Refining a nanobody against a DnaB-like helicase domain

The target is an Escherichia protein containing a DnaB-like helicase N-terminal domain, and the sequence shown may cover just one domain.

Target sequence: MAEVSVLCAYEAEQAVLGGLMLENERWDEVVLILNPDDFYVAPHRAIFRAMSELAVNGQPLDLITLSEHLEHQGRLDVLGGFAYLAELSKNTPSAANIMAYAGIVVEKSVLRQLQATGNTLIADVAAPNATSRDVLDTAERRLFVLAQNRTLRERTEASLSSALDTVLQQLESVL

Starting nanobody: DVQLVESGGGLVQPGGSLRLSCAASESISDDDDMAWYRQGPGEQRELVAVIWDGSPPGYADSVKGRFTISRDNAKNMVYLLMSNLRPEDTAVYYCNRWEDEPWGQGTQVTVSS

The predicted pose of the binder on its target:
Amino acid sequence: MAEVSVLCAYEAEQAVLGGLMLENERWDEVVLILNPDDFYVAPHRAIFRAMSELAVNGQPLDLITLSEHLEHQGRLDVLGGFAYLAELSKNTPSAANIMAYAGIVVEKSVLRQLQATGNTLIADVAAPNATSRDVLDTAERRLFVLAQNRTLRERTEASLSSALDTVLQQLESVL
Amino acid sequence: DVQLVESGGGLVQPGGSLRLSCAASESISDDDDMAWYRQGPGEQRELVAVIWDGSPPGYADSVKGRFTISRDNAKNMVYLLMSNLRPEDTAVYYCNRWEDEPWGQGTQVTVSS
């Protein structure tokens, strides 16, 4: 298998997590388009879930709080320990581009889901008693769901961008 | 539906070694993250080691440096090499995909002088 870390995708996942640790308030934007399962790297999925648990409870996402939370769950060591979480925070340049990185993570996730759908289609065709009608109906339904979810994420991202532009225009008009 | 069967446990003296095996009933994808867990008498099940796709293996601090997780995808096998065993390592050991259920029967490891 080729190396899992495609330079953009692996670093994008790290930058999202590190960015959230640096600027916890960015959680509200990121969670609108990212789910834990969108992360390819399993430790990153677990870290994002832990951040979600902290956020729901109104707790900060900083290095200390996150590491103590994972330690209490018995998961910190296998996820790379405090050292890995510290590396994520230290090596993230800033949270300024966090939404662009989140978009990259989402794009890779959708491509993986498309690949999974294709594999299911191949299996369904080969199954005993397969009919073209049933296989087509299932494939169309799965693709429709993927397309619908992608459209919803694009609309959410556009809405956030539009709201930001409106606020910036308002600030400029006051000056 | 993949079934996972653990084996290789037994009775061993402190300082001894064992290699546990986890046999899958069908191919395990290279992308599957596999884990070993253990549960001692009257204890909660705890995570011992994980072999990640694309990342170095992770270990609980209690076993780091003594245990090594590995996999052989051609044989549909996952292994846990346990060295320098201590009485505290006495437990039923379970193999599974990371965060997956249900659990198999496990394999008993007893470390006793």

Numbering is sequential along each chain, with no antibody scheme. The site combines the target's helical residues Tyr10, Ala42 to Ala46, Arg49, Arg75, Asp77 to Leu79 and Tyr84 with its loop residues Cys8, Tyr40, Val41, Gly74 and Gly80. All structures and binding outcomes here are computational predictions, and nothing has been measured. Each trial makes one swap in the running best, initially the starting nanobody.

Is Y59D predicted to enhance binding, harm it or leave it alone? It harms it greatly. The binder's Tyr59, in CDR2, only grazes the target's Asp77 and Val78, yet with aspartate the model cannot place the binder reliably. A negative charge near Asp77 may be unwelcome.

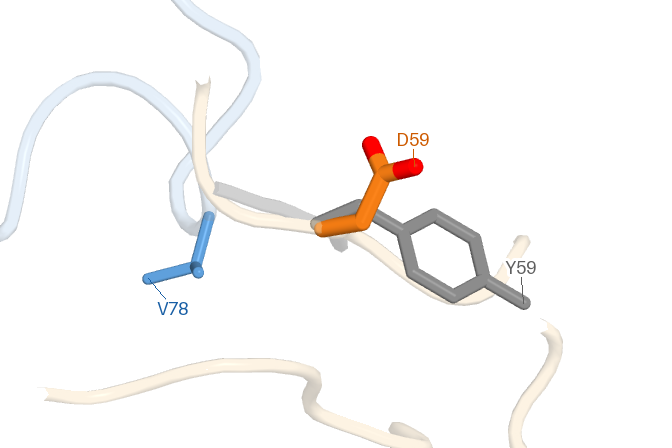
Y59D laid onto the earlier pose near Val78, with the old side chain gray, the new one orange and target residues blue. Throughout, dashed lines are the polar contacts of just the one model drawn; the text counts only contacts that most of the models share.

Does the D33V variant lose predicted affinity? Yes, a great deal. The binder's Asp33, in CDR1, forms a salt bridge with the target's Arg45. Valine has no charge to offer, which probably explains why no convincing complex emerges.

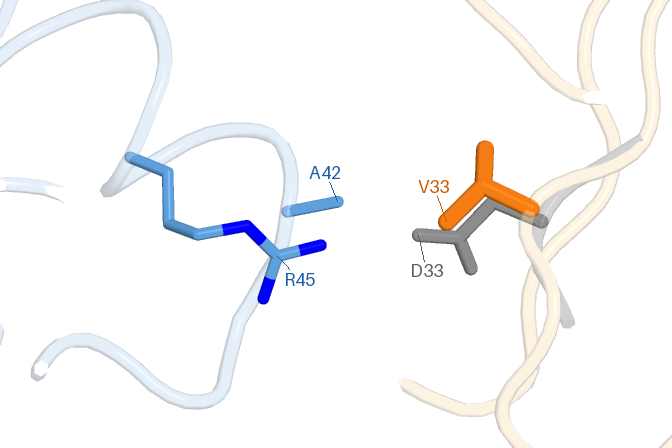
D33V laid onto the earlier pose, with the target's Ala42 and Arg45.

Is the S55L variant a weaker or stronger partner in the model? Weaker, it appears. Ser55 in CDR2 brushes the target's Val41, while leucine leaves the binder's placement uncertain. The contacts do not explain the loss.

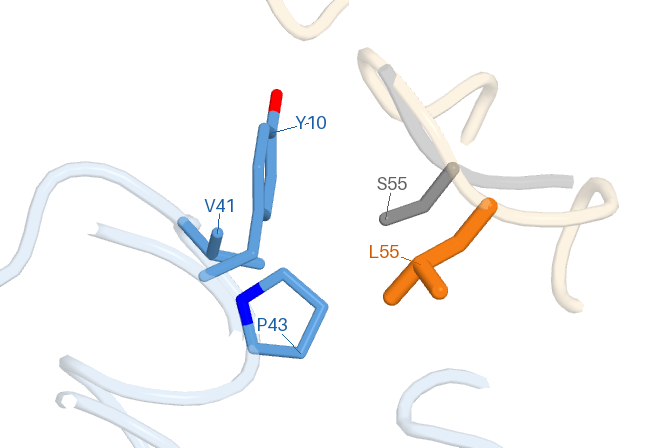
S55L with the target's Tyr10, Val41 and Pro43.

Is D31L a predicted upgrade over the running best? No, it's a sideways move. Asp31 in CDR1 lightly touches the target's Met1 and Tyr40, and leucine holds no lasting contact. The charge here seems dispensable.

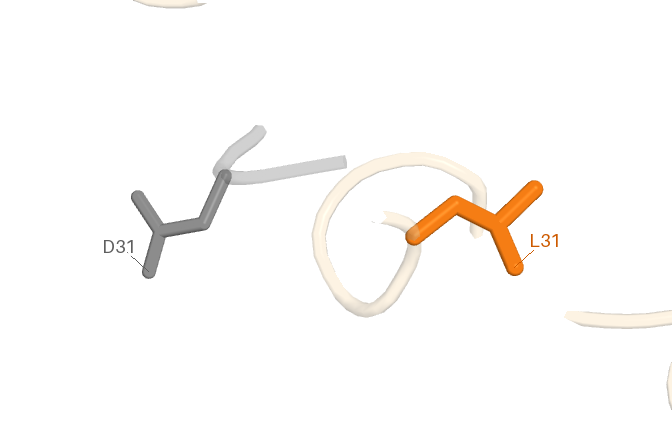
D31L with the old binder laid onto the new pose and no target residue close enough to draw.

Would the D53E variant be expected to lose grip on the target? No, its grip stays about the same. Asp53 in CDR2 hydrogen bonds to the target's Tyr40, whereas the longer glutamate merely skims Ala42. That bond apparently contributes little.

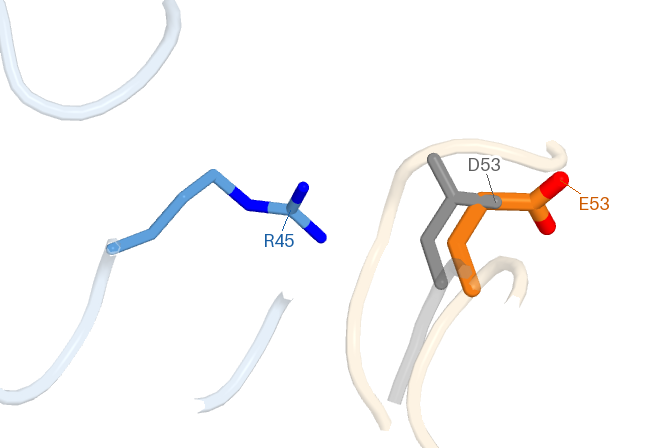
D53E near the target's Arg45, with the old binder laid onto the new pose.

For predicted binding, is D33R an upgrade or a downgrade? A large downgrade. The CDR1 salt bridge to the target's Arg45 is lost, and no dependable pose remains. Arginine would face another positive charge, so repulsion may compound the loss.

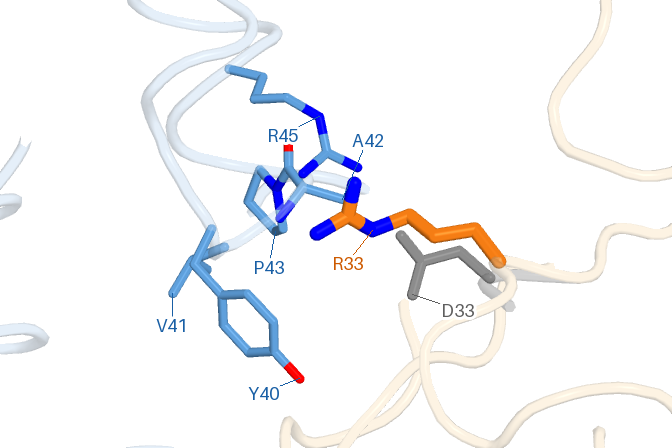
D33R laid onto the earlier pose, with the target's Tyr40 to Pro43 and Arg45.

How should the computed effect of G58L be classified? As strongly detrimental. Gly58 in CDR2 just reaches the target's Val78, and the leucine variant finds no settled position. There may be no room for a bulky side chain, or the loop may need glycine's backbone freedom.

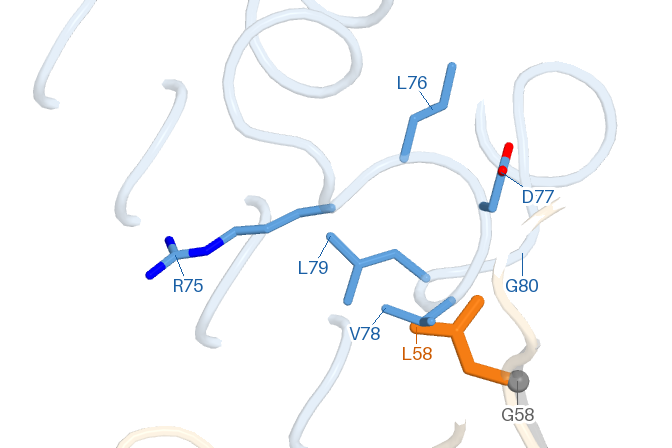
G58L laid onto the earlier pose, with the target's Arg75 to Gly80.

Does the D31M variant lose affinity in the model? No, affinity is roughly preserved. Methionine rests against the target's Tyr40, which the CDR1 aspartate only grazes. Together with the leucine result, this suggests a tolerant position with little to gain.

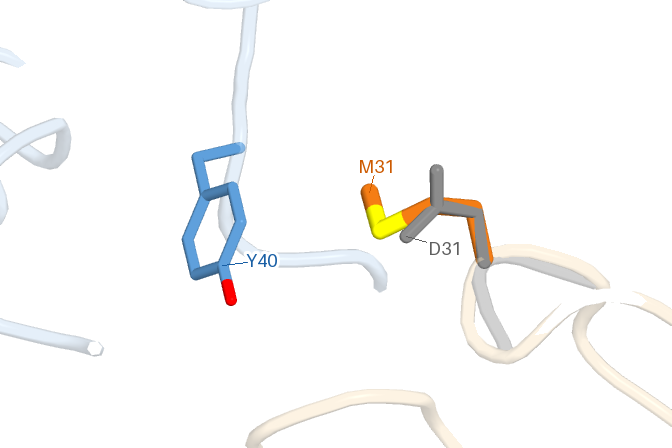
D31M near the target's Tyr40, with the old binder laid onto the new pose.

Is the G54Q variant predicted to be a weaker or stronger partner? Apparently neither. Gly54 in CDR2 has no consistent contact, while glutamine lies against the target's Tyr40 and hydrogen bonds to it. The new bond may only repay the cost of taking a polar group out of water.

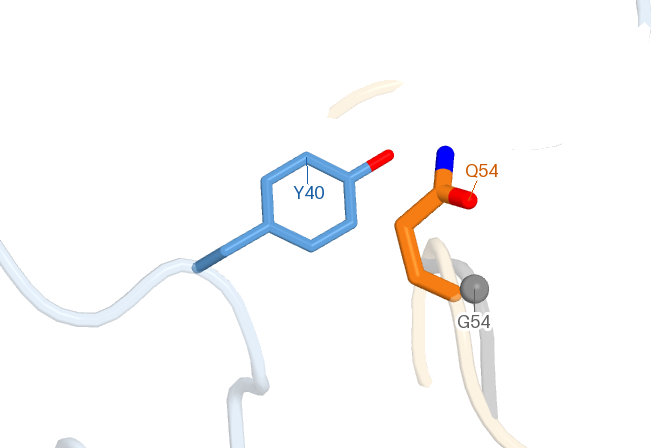
G54Q near the target's Tyr40, with the old binder laid onto the new pose.

Is W52L an upgrade for modelled binding? No, it's a steep downgrade. Trp52 in CDR2 sits against the target's Ala42, Pro43, Val78 and Leu79 and hydrogen bonds to the Val78 backbone. With leucine, the pose becomes unreliable. The smaller side chain probably cannot span this nonpolar patch, and it has no hydrogen bond donor.

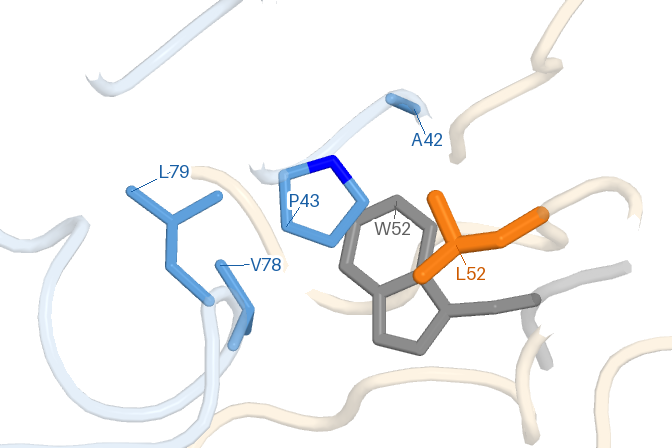
W52L with the target's Ala42, Pro43, Val78 and Leu79.

If the S55F variant were made, would it be expected to lose grip? No, its predicted grip tightens greatly, and it becomes the running best. Where the CDR2 serine barely reaches the target's Val41, phenylalanine nestles against Pro43, Leu79, Gly80 and Tyr84. The binder's framework Asp61 stops packing against the target's Asp77. Since leucine fares worse here, the flat aromatic ring likely matters more than greasiness alone.

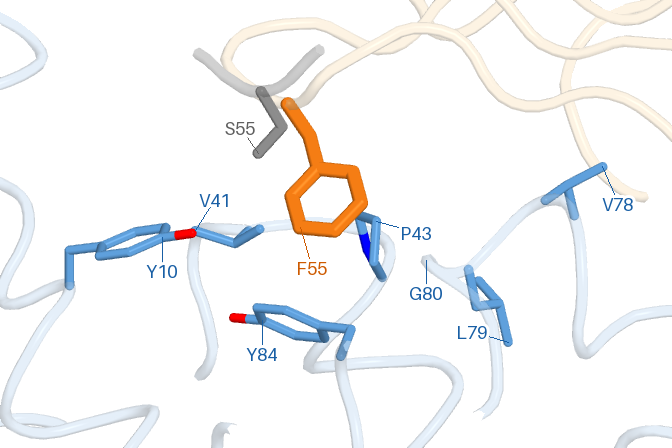
S55F with target residues including Pro43, Leu79, Gly80 and Tyr84.

For computed binding, is E99L an upgrade or a downgrade? A large downgrade. Glu99 in CDR3 forms a salt bridge with the target's Arg75, which leucine can only lean against. The binder also loses Asp53's hydrogen bond to the target's Tyr40 and Phe55's contact with Gly80. The charge pair may help seat the whole interface.

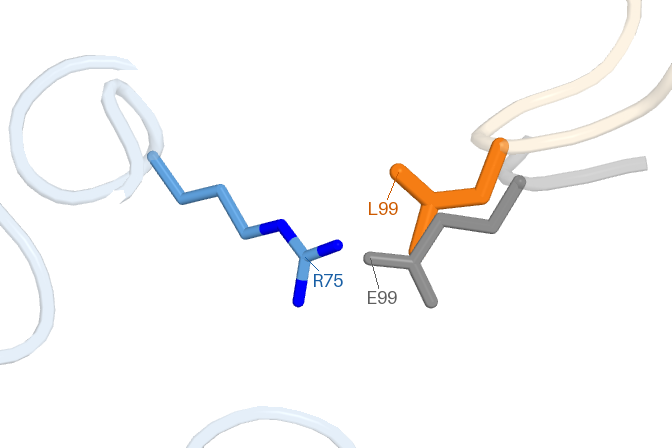
E99L with the target's Arg75.

Is the predicted effect of V50A enhancing, neutral or detrimental? Enhancing, and the swap joins S55F in the running best. Val50 in CDR2 presses on the target's Val78, which alanine hardly touches, and the binder's Trp98 loses its Val78 contact too. However, the binder's Asp33, Leu47 and Asp53 gain packing against the target's Ala42, Arg75 and Tyr40, respectively. Less bulk may let the surfaces settle together.

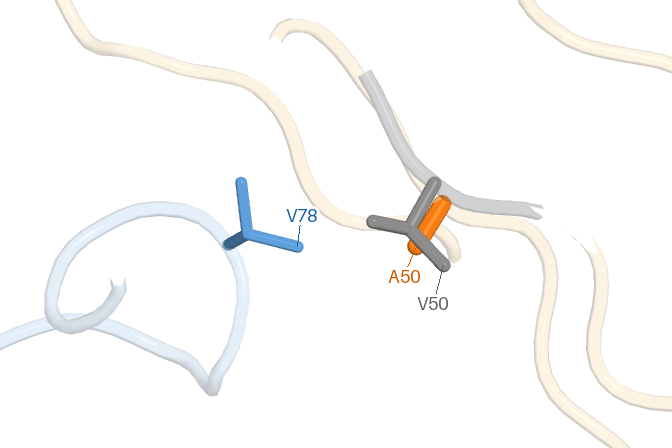
V50A with the target's Val78.

Does the G54L variant lose predicted affinity? No, it gains affinity, and the swap is carried forward with S55F and V50A. The CDR2 glycine by now skims the target's Tyr10 and Val41, whereas leucine fits against Cys8, Tyr10 and Tyr40. The binder's Asp31 also gains contact with Tyr40, although Trp52 loses its hydrogen bond to the Val78 backbone. Nonpolar packing seems to suit this spot better than glutamine's amide, though glutamine was tried in an earlier design.

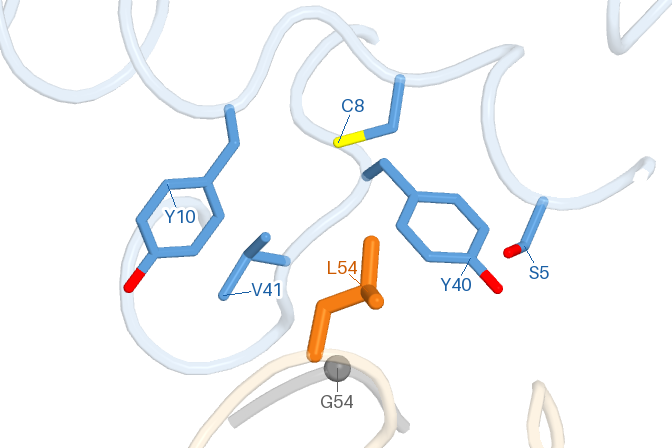
G54L with the target's Ser5, Cys8, Tyr10, Tyr40 and Val41.

Is the D33L variant a weaker or stronger partner in the model? Much weaker, it appears. Asp33 in CDR1 now touches the target's Ala42 as well as pairing with Arg45, and leucine yields no trustworthy pose. Valine, arginine and leucine all remove the negative charge, the likely common cause.

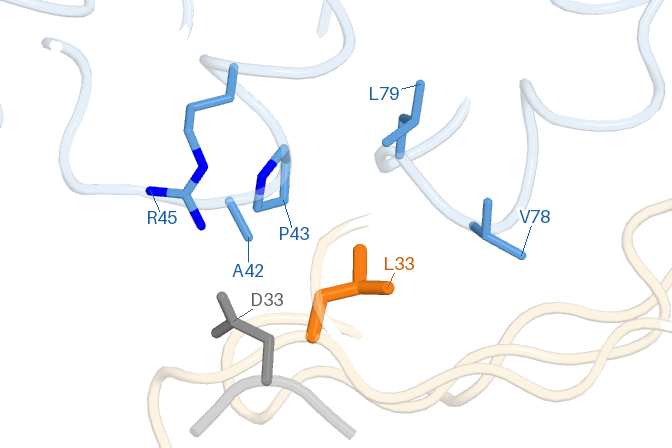
D33L with the target's Ala42, Pro43, Arg45, Val78 and Leu79.

Is Y59M a predicted upgrade over the running best? No, it's a sideways move, and it is not kept. Methionine at this CDR2 position grazes the target's Asp77 and Val78 just as tyrosine does. The ring appears unnecessary, which fits the idea that aspartate's charge causes the earlier loss.

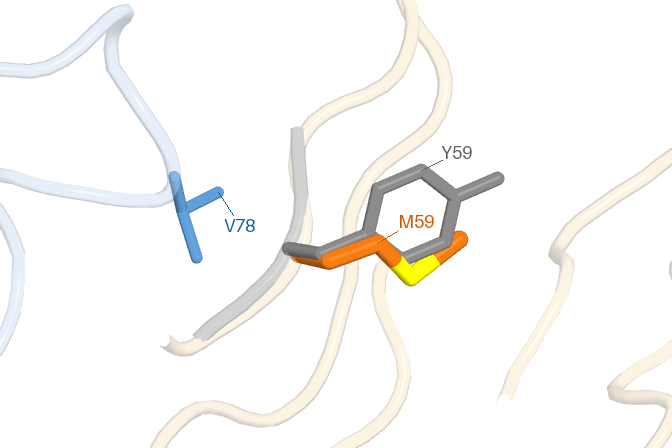
Y59M with the target's Val78.

The best design overall carries V50A/G54L/S55F. It is predicted to bind far better than the starting nanobody, and its modelled interface is confident.

Final sequence: DVQLVESGGGLVQPGGSLRLSCAASESISDDDDMAWYRQGPGEQRELVAAIWDLFPPGYADSVKGRFTISRDNAKNMVYLLMSNLRPEDTAVYYCNRWEDEPWGQGTQVTVSS

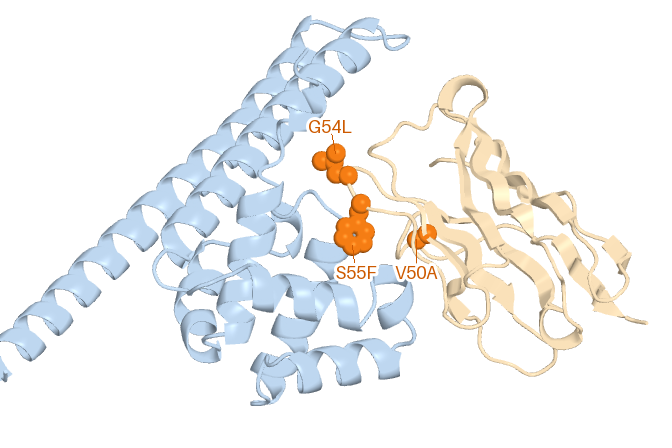
The final complex, with the target pale blue, the binder pale orange and the changed side chains as orange spheres.

The predictions favor a nonpolar CDR2 surface supported by acidic residues in the other two loops. The binder's Trp52 covers the target's Ala42, Pro43, Val78 and Leu79. An aromatic ring at binder position 55 extends that cover to the target's Val41, Gly80 and Tyr84, and leucine at 54 reaches Cys8, Tyr10 and Tyr40. The binder's Asp33 pairs with the target's Arg45, and its Glu99 with Arg49 and Arg75. Its Leu47, Asp61 and Trp98 also make contact but are untested.

Near the target's Val78, the predictions favor small side chains, with alanine at binder position 50 and glycine at 58. Positions 31, 53 and 59 allow some change without gain. The swaps to avoid are those that remove the negative charge at 33 or 99, put leucine at 52, 55 or 58, or place aspartate at 59, beside the target's Asp77.